# Tuning a nanobody against a SpoU methyltransferase

The starting design is a 114-residue nanobody that sits on a mostly helical surface of a bacterial SpoU-type tRNA/rRNA methyltransferase domain protein.

Target sequence: MLLETEPLATKQLDAMGDAKLVLVLDQVTDPHNVGAILRSAVAFGAAALIMTSRHSPQESGVLAKAASGALEHIDHIEVRNLADALGTLSSSGFQTIGLDSEGPAELEASFSGERVALVLGAEGKGLRQKTRETVDALARLDLPGAIRSLNVSNAAAIALYAARAHLLKG

Starting nanobody: QVQLVESGGGLVQAGGSLRLSCAASGSTSDIVLMGWYRQAPGKQRELVAAIFIGGNINYADSVKGRFTLSRDNAKNTVYLQMNSLKPEDTAVYYCNVISLEEYWGQGTQVTVSS

Predicted starting complex, target first:
């Protein structure tokens, strides 16, 4: 007998009140990276970080150390099914935007509405196909500059900055 | 808690150069972004340039090619080299540091005379 998986509950979204920014991780599981991403998410005003992974006690300790106090300022939400969570976010008024190197538009030009859910994929692998098919939009980060490589935590900071900039215009 | 010390503003003729600096001290290990905003009289504060902890730099279109932002990680200090200055660059320039909270400097006046 299989347990029916529930999407992200509307009550969790309602409890976040006026939350306008959330971050969703697809296959980003390294606790050091997740902790660094949590710091950026708090710094740029995200209300929640959503992912499917569970961490061992040792991994949770690494995550907490890397997050450096950020966990007290953001909801870290584990879901069983990412596509269902994305559907719940979209139905609740969030625009879901997946970051994809082949996305048709730059992220800064892709925002709409008053609530944004950013979706990040694993380094090298990107978003799973189901995730790509589920999000409302795909967008890319084109960041030419002095830095020759961009890891997932740096991509998160840049994407969160862009989303915050959009939301502050409202 | 982060403390910011700004320097380098002043009066300069059009076409001239200035270099601004902003040193961050205190709880600096959580900094994710450092940079500069500016506010001209009667206008909204706007981004000039910002550098992320990973090294990527975002410039406003109006300053690209003329301004260069750099960072000395050991000193937690950012520098804004402003070349080919125009009267339109006249503003108060504010250092901005984002960590778990957002911090602003007191501002430094840059005046570009024609």
């Amino acid at each position: 007998m299989l347990l029916e998986t529930e999407p992200l509950a509307t009550k969790q979204l309602d409890a976040m009140g006026d939350a306008k920014l959330v971050l969703v991780l697809d296959q980003v599981t390294d606790p050091h990276n997740v902790g660094a991403i949590l710091r950026s998410a708090v710094a740029f005003g995200a209300a929640a970080l959503i992912m499917t992974s569970r961490h061992s006690p040792q991994e949770s300790g690494v995550l907490a150390k890397a997050a450096s106090g950020a966990l007290e300022h953001i909801d870290h939400i584990e879901v069983r099914n990412l596509a269902d969570a994305l559907g719940t976010l979209s139905s609740s008024g969030f625009q879901t935007i997946g970051l994809d190197s082949e996305g048709p538009a730059e992220l800064e030009a892709s925002f709409s509405g008053e609530r944004v859910a950013l979706v990040l994929g694993a380094e090298g692998k990107g978003l799973r196909q189901k995730t790509r098919e589920t999000v409302d939009a795909l967008a890319r980060l084109d960041l030419p500059g002095a830095i020759r490589s961009l890891n997932v935590s740096n991509a998160a900071a840049i994407a969160l900055y862009a989303a915050r900039a959009h939301l502050l215009k409202g | 808690q982060v403390q910011l010390v700004e320097s380098g503003g002043g009066l300069v003729q059009a076409g001239g150069s200035l270099r601004l600096s902003c040193a961050a001290s205190g709880s600096t290990s959580d900094i994710v972004l450092m940079g500069w905003y500016r506010q001209a009289p009667g206008k909204q504060r706007e981004l000039v340039a910002a550098i992320f902890i990973g090294g990527n730099i975002n410039y406003a279109d109006s300053v690209k090619g003329r301004f260069t932002l750099s960072r000395d990680n050991a000193k937690n200090t950012v520098y804004l080299q402003m070349n080919s200055l125009k009267p339109e660059d006249t503003a108060v320039y504010y250092c901005n540091v984002i960590s778990l909270e957002e911090y602003w400097g007191q501002g430094t006046q840059v005046t570009v005379s024609s």

All structures and binding outcomes here come from computational prediction, not from experiments. Numbering is sequential along each chain, with no antibody scheme, and residues are the nanobody's unless marked as the target's.

V32 and L33 in CDR1, with I98 in CDR3, gather around target F44. In CDR2, F52 and N56 rest against target I158. D30 and framework residue Y37 hydrogen-bond to target S68 and Y161, respectively, while E102 forms a salt bridge with target R164. Each round changes the parent sequence, meaning the best design so far.

## 1. V32F/I98M

V32 touches target F44, and I98 touches target A43 and F44. With both changed, predicted binding is sharply reduced. No reliable pose emerges, so crowding around target F44 is only a guess, and neither change can be blamed alone.

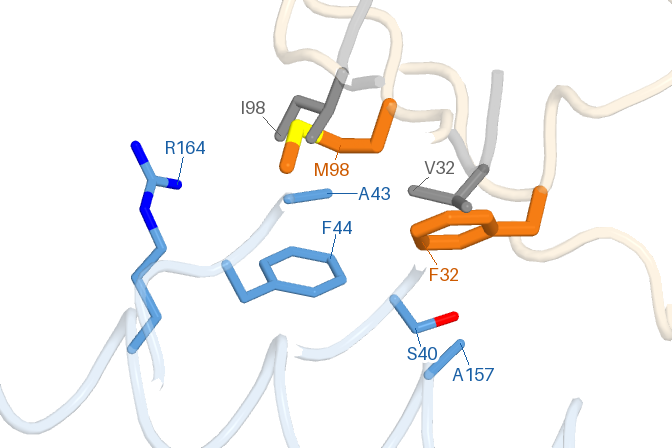
V32F/I98M near target A43 and F44, with old side chains gray, new ones orange and target residues blue. In every panel, a dashed line is a polar contact in that particular model; the text counts only contacts that most of the models share.

## 2. G54R

G54 in CDR2 only grazes target N154. The arginine variant is a far poorer predicted binder and cannot be placed with confidence. There may be little room for a side chain here.

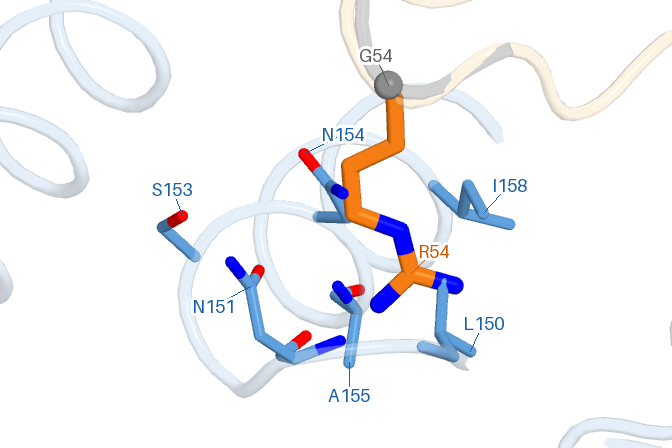
G54R laid onto the parent's pose, near target N151, N154 and I158.

## 3. S29A/E101K

Neither S29 in CDR1 nor E101 in CDR3 has a steady target contact. Predicted binding is weaker, and the pose becomes uncertain. The contacts do not explain the loss.

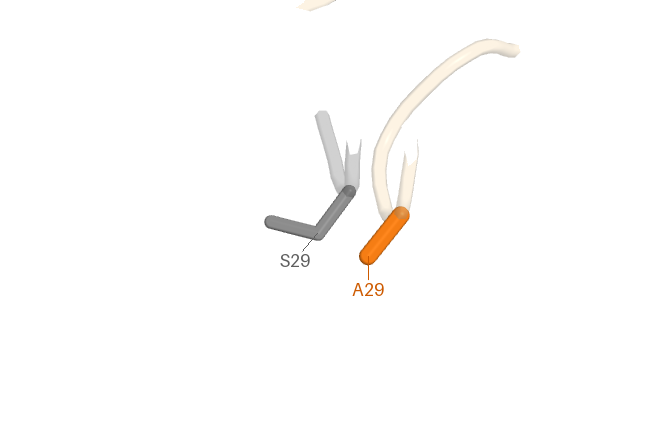
S29A, with no target residue close enough to draw.

## 4. V32Q

The parent sequence is still the starting design, with V32 against target F44. Glutamine improves predicted binding and is carried forward.

Q32 lies along target R39, S40, A43 and F44 and hydrogen-bonds to that serine. Its longer reach and amide tip probably suit this partly polar helix face. Elsewhere, F52 gains contact with target F44, while L100 eases away from target V42.

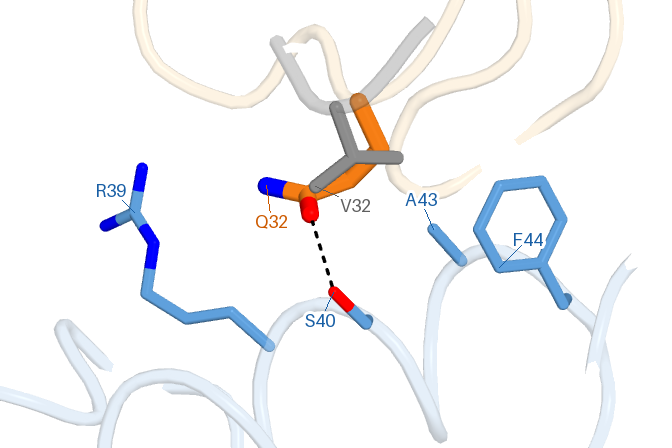
V32Q beside target R39, S40, A43 and F44.

## 5. G54A

G54, in faint contact with target N154, gains a methyl group. This is predicted to destabilize the complex. A54 presses against target N154, but Q32 loses contact with target R39. Together with the arginine result, this suggests that the loop needs glycine's small size or backbone freedom.

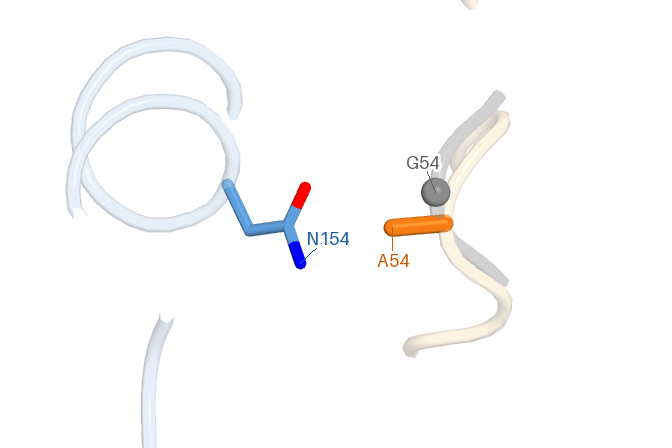
G54A beside target N154.

## 6. N56F/L100F

N56 rests on target I158, while L100 in CDR3 brushes target V42 and H73. The double variant is a better predicted binder and becomes the parent sequence.

F56 reaches target L143, P144, I147 and I158, and F100 covers target V42, G69, A70 and H73. Both rings plausibly bury more nonpolar surface, though their contributions cannot be separated.

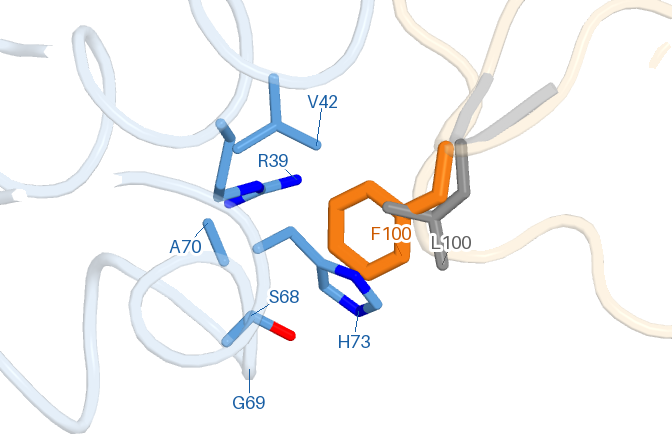
L100F among target V42, G69, A70 and H73.

## 7. N58I

N58 in CDR2 makes only glancing contact with target Y161. Predicted binding is much stronger with isoleucine, which joins the parent sequence. I58 settles against target Y161, where a branched hydrocarbon probably complements the aromatic ring better than a polar amide does.

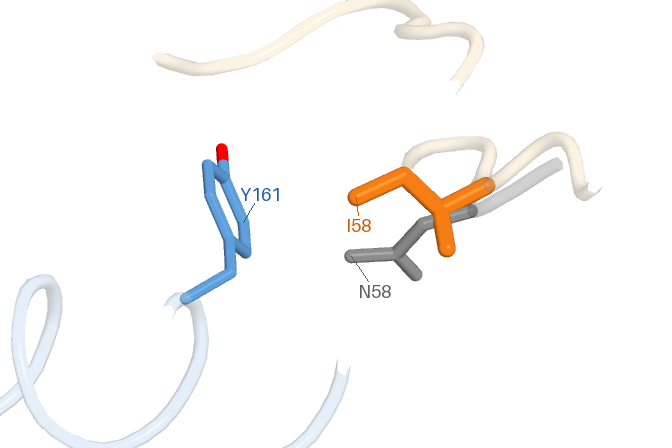
N58I beside target Y161.

## 8. E102R

E102 in CDR3 pairs its negative charge with target R164. Reversing that charge greatly weakens predicted binding. The nanobody adopts a different pose, with R102 forming a salt bridge to target D84. Repulsion between the two arginines likely disfavors the original arrangement.

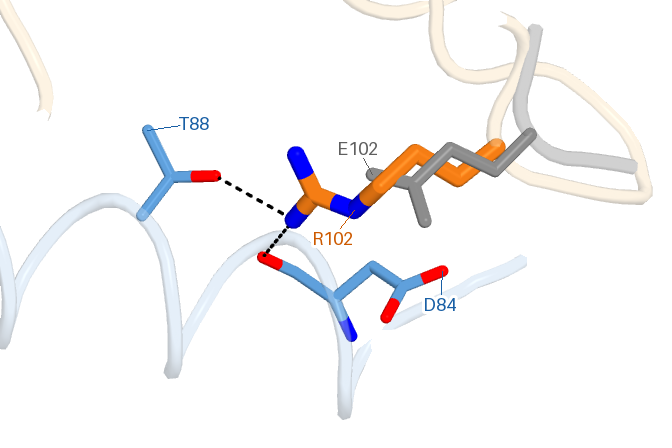
E102R near target D84 and T88, with the parent laid onto the variant's pose.

## 9. F52D

F52 nestles among target F44, A157, I158 and Y161. Aspartate makes a much poorer predicted binder, with no dependable pose. The likely cost is losing a large ring and putting a charge in a hydrophobic patch.

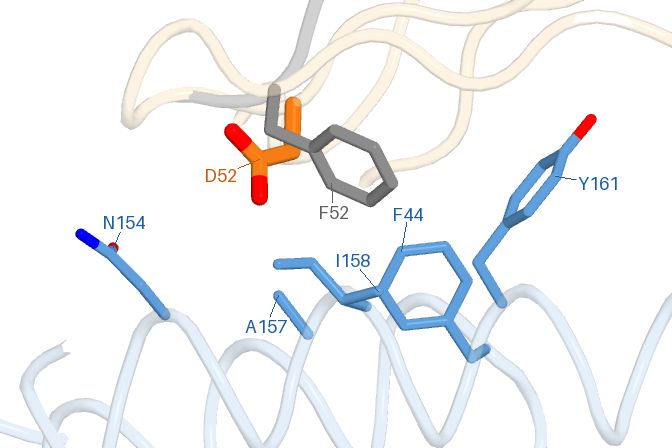
F52D among target F44, A157, I158 and Y161.

## 10. Q32I

Q32 contacts target R39, S40, A43 and F44, with a hydrogen bond to the serine. Predicted binding falls steeply with isoleucine. I32 touches the same residues but cannot make that bond, which points to the amide as important, although isoleucine's branched shape may also fit less well.

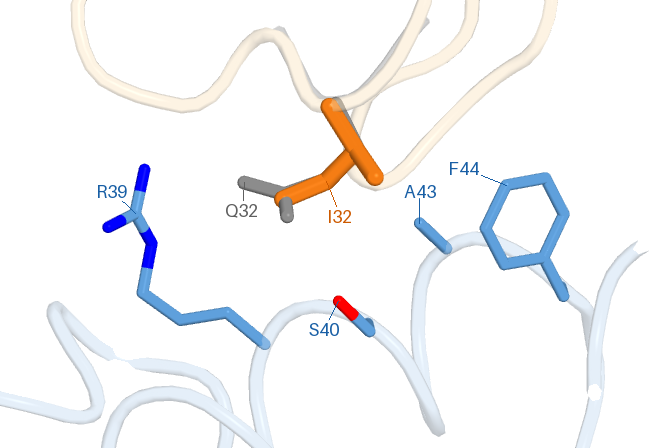
Q32I beside target R39, S40, A43 and F44.

## 11. S99M

S99 in CDR3 skims target A43. Predicted binding is essentially unchanged, so serine stays. M99 makes the same marginal contact, suggesting that the extra length finds little to grip. A backbone hydrogen bond between S29 and target R39, present in the parent sequence, disappears at no evident cost.

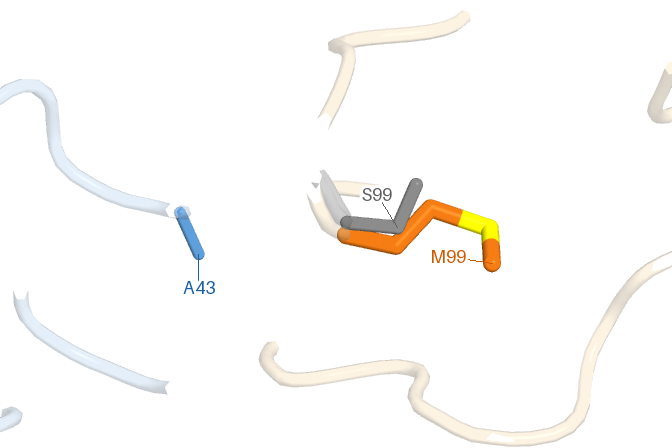
S99M beside target A43.

## 12. D30Q/Q32A

In the parent sequence, D30 forms a salt bridge with target R39, and Q32 lies along the same helix, bonded to target S40. Together, these changes are predicted to destabilize the complex severely.

Q30 instead hydrogen-bonds to the backbone of target S68, A32 touches only target F44, and F100 loses target G69 and A70. The missing polar links probably matter, but either change could be responsible.

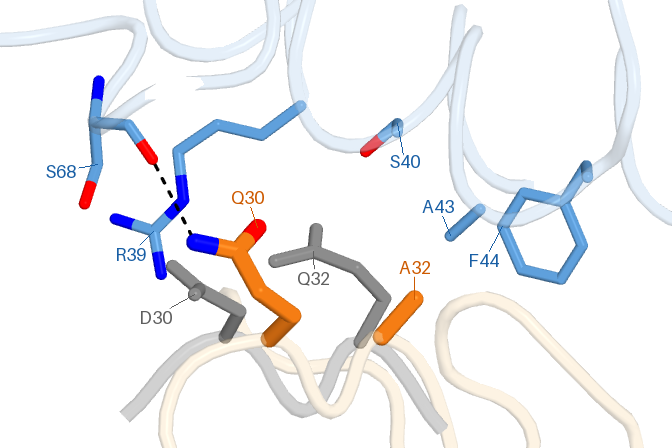
D30Q/Q32A near target R39, S40, F44 and S68.

## 13. Q32W/F100W

Q32 sits against target S40 and its helix neighbors, and F100 against target V42, G69, A70 and H73. With two tryptophans, predicted binding is far weaker and no convincing pose appears. Excess bulk is a plausible cause, as is the loss of the glutamine amide. F100W cannot be judged separately.

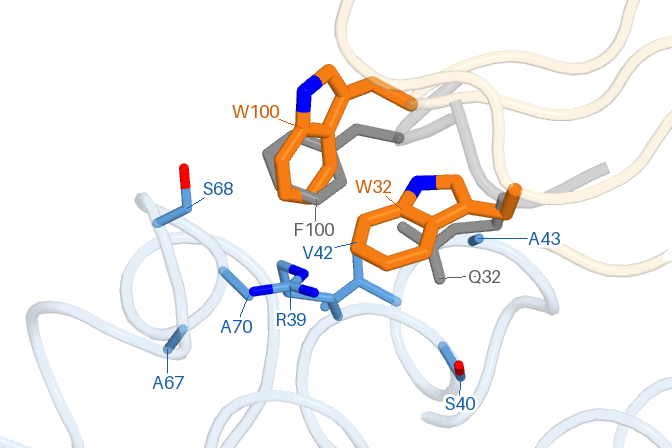
Q32W/F100W near target R39, S40, V42 and A70.

## 14. S29Q

S29 has a backbone hydrogen bond with target R39. Glutamine leaves predicted binding about the same and is not adopted. Q29 has no lasting target contact, again suggesting that this bond is dispensable.

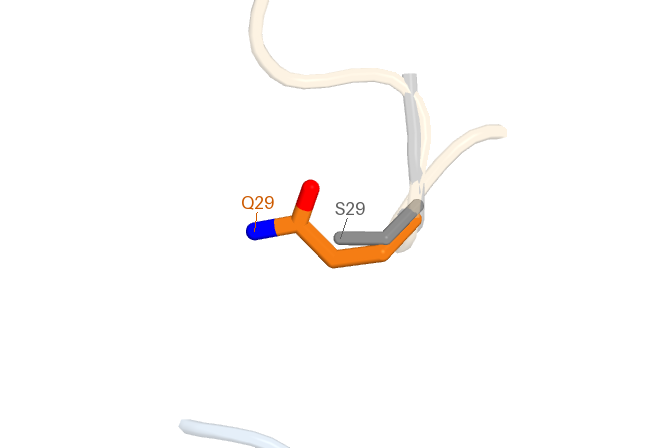
S29Q, with no target residue near enough to show.

## 15. E102H

E102 holds the salt bridge to target R164. Histidine reduces predicted binding. H102 still touches and hydrogen-bonds to target R164, and also bonds to the backbone of target A43. A mostly neutral ring apparently cannot replace the attraction between opposite charges.

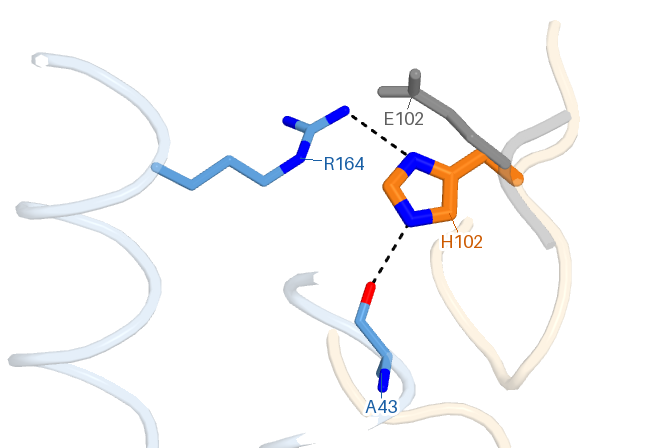
E102H beside target A43 and R164.

## What this target wants

The best design comes from round 7 and carries V32Q/N56F/N58I/L100F. It is a far better predicted binder than the starting nanobody, with a confidently modelled interface.

Final sequence: QVQLVESGGGLVQAGGSLRLSCAASGSTSDIQLMGWYRQAPGKQRELVAAIFIGGFIIYADSVKGRFTLSRDNAKNTVYLQMNSLKPEDTAVYYCNVISFEEYWGQGTQVTVSS

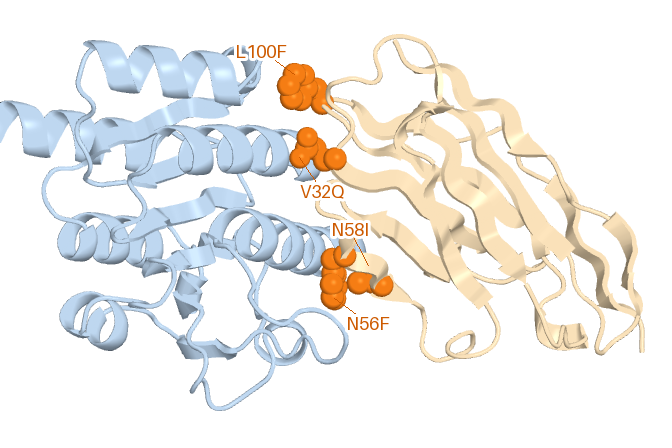
The final complex, with the target pale blue, the nanobody pale orange and side chains that differ from the start as orange spheres.

The predictions favor a hydrophobic center over target F44, I158 and Y161, built from an aromatic F52 and an aliphatic I58 alongside L33 and I98. Y37 adds a hydrogen bond to target Y161, though neither it nor L33 is varied here. F56 and F100, favored as a pair, extend the nonpolar contact toward target L143 and A70, respectively.

Around that center, the predictions favor matched polar partners: glutamine at 32 for target S40, and a negative charge at 102 for target R164. D30 may help through target R39, but it is never changed alone. Positions 29 and 99 each tolerate a longer side chain without benefit.

The changes to avoid, by these predictions, are replacing G54, putting an acid at 52, trading Q32 for a hydrophobic residue, and removing or reversing the charge at 102. Extra contacts alone are no guarantee: A54 and H102 both add some, yet both weaken predicted binding.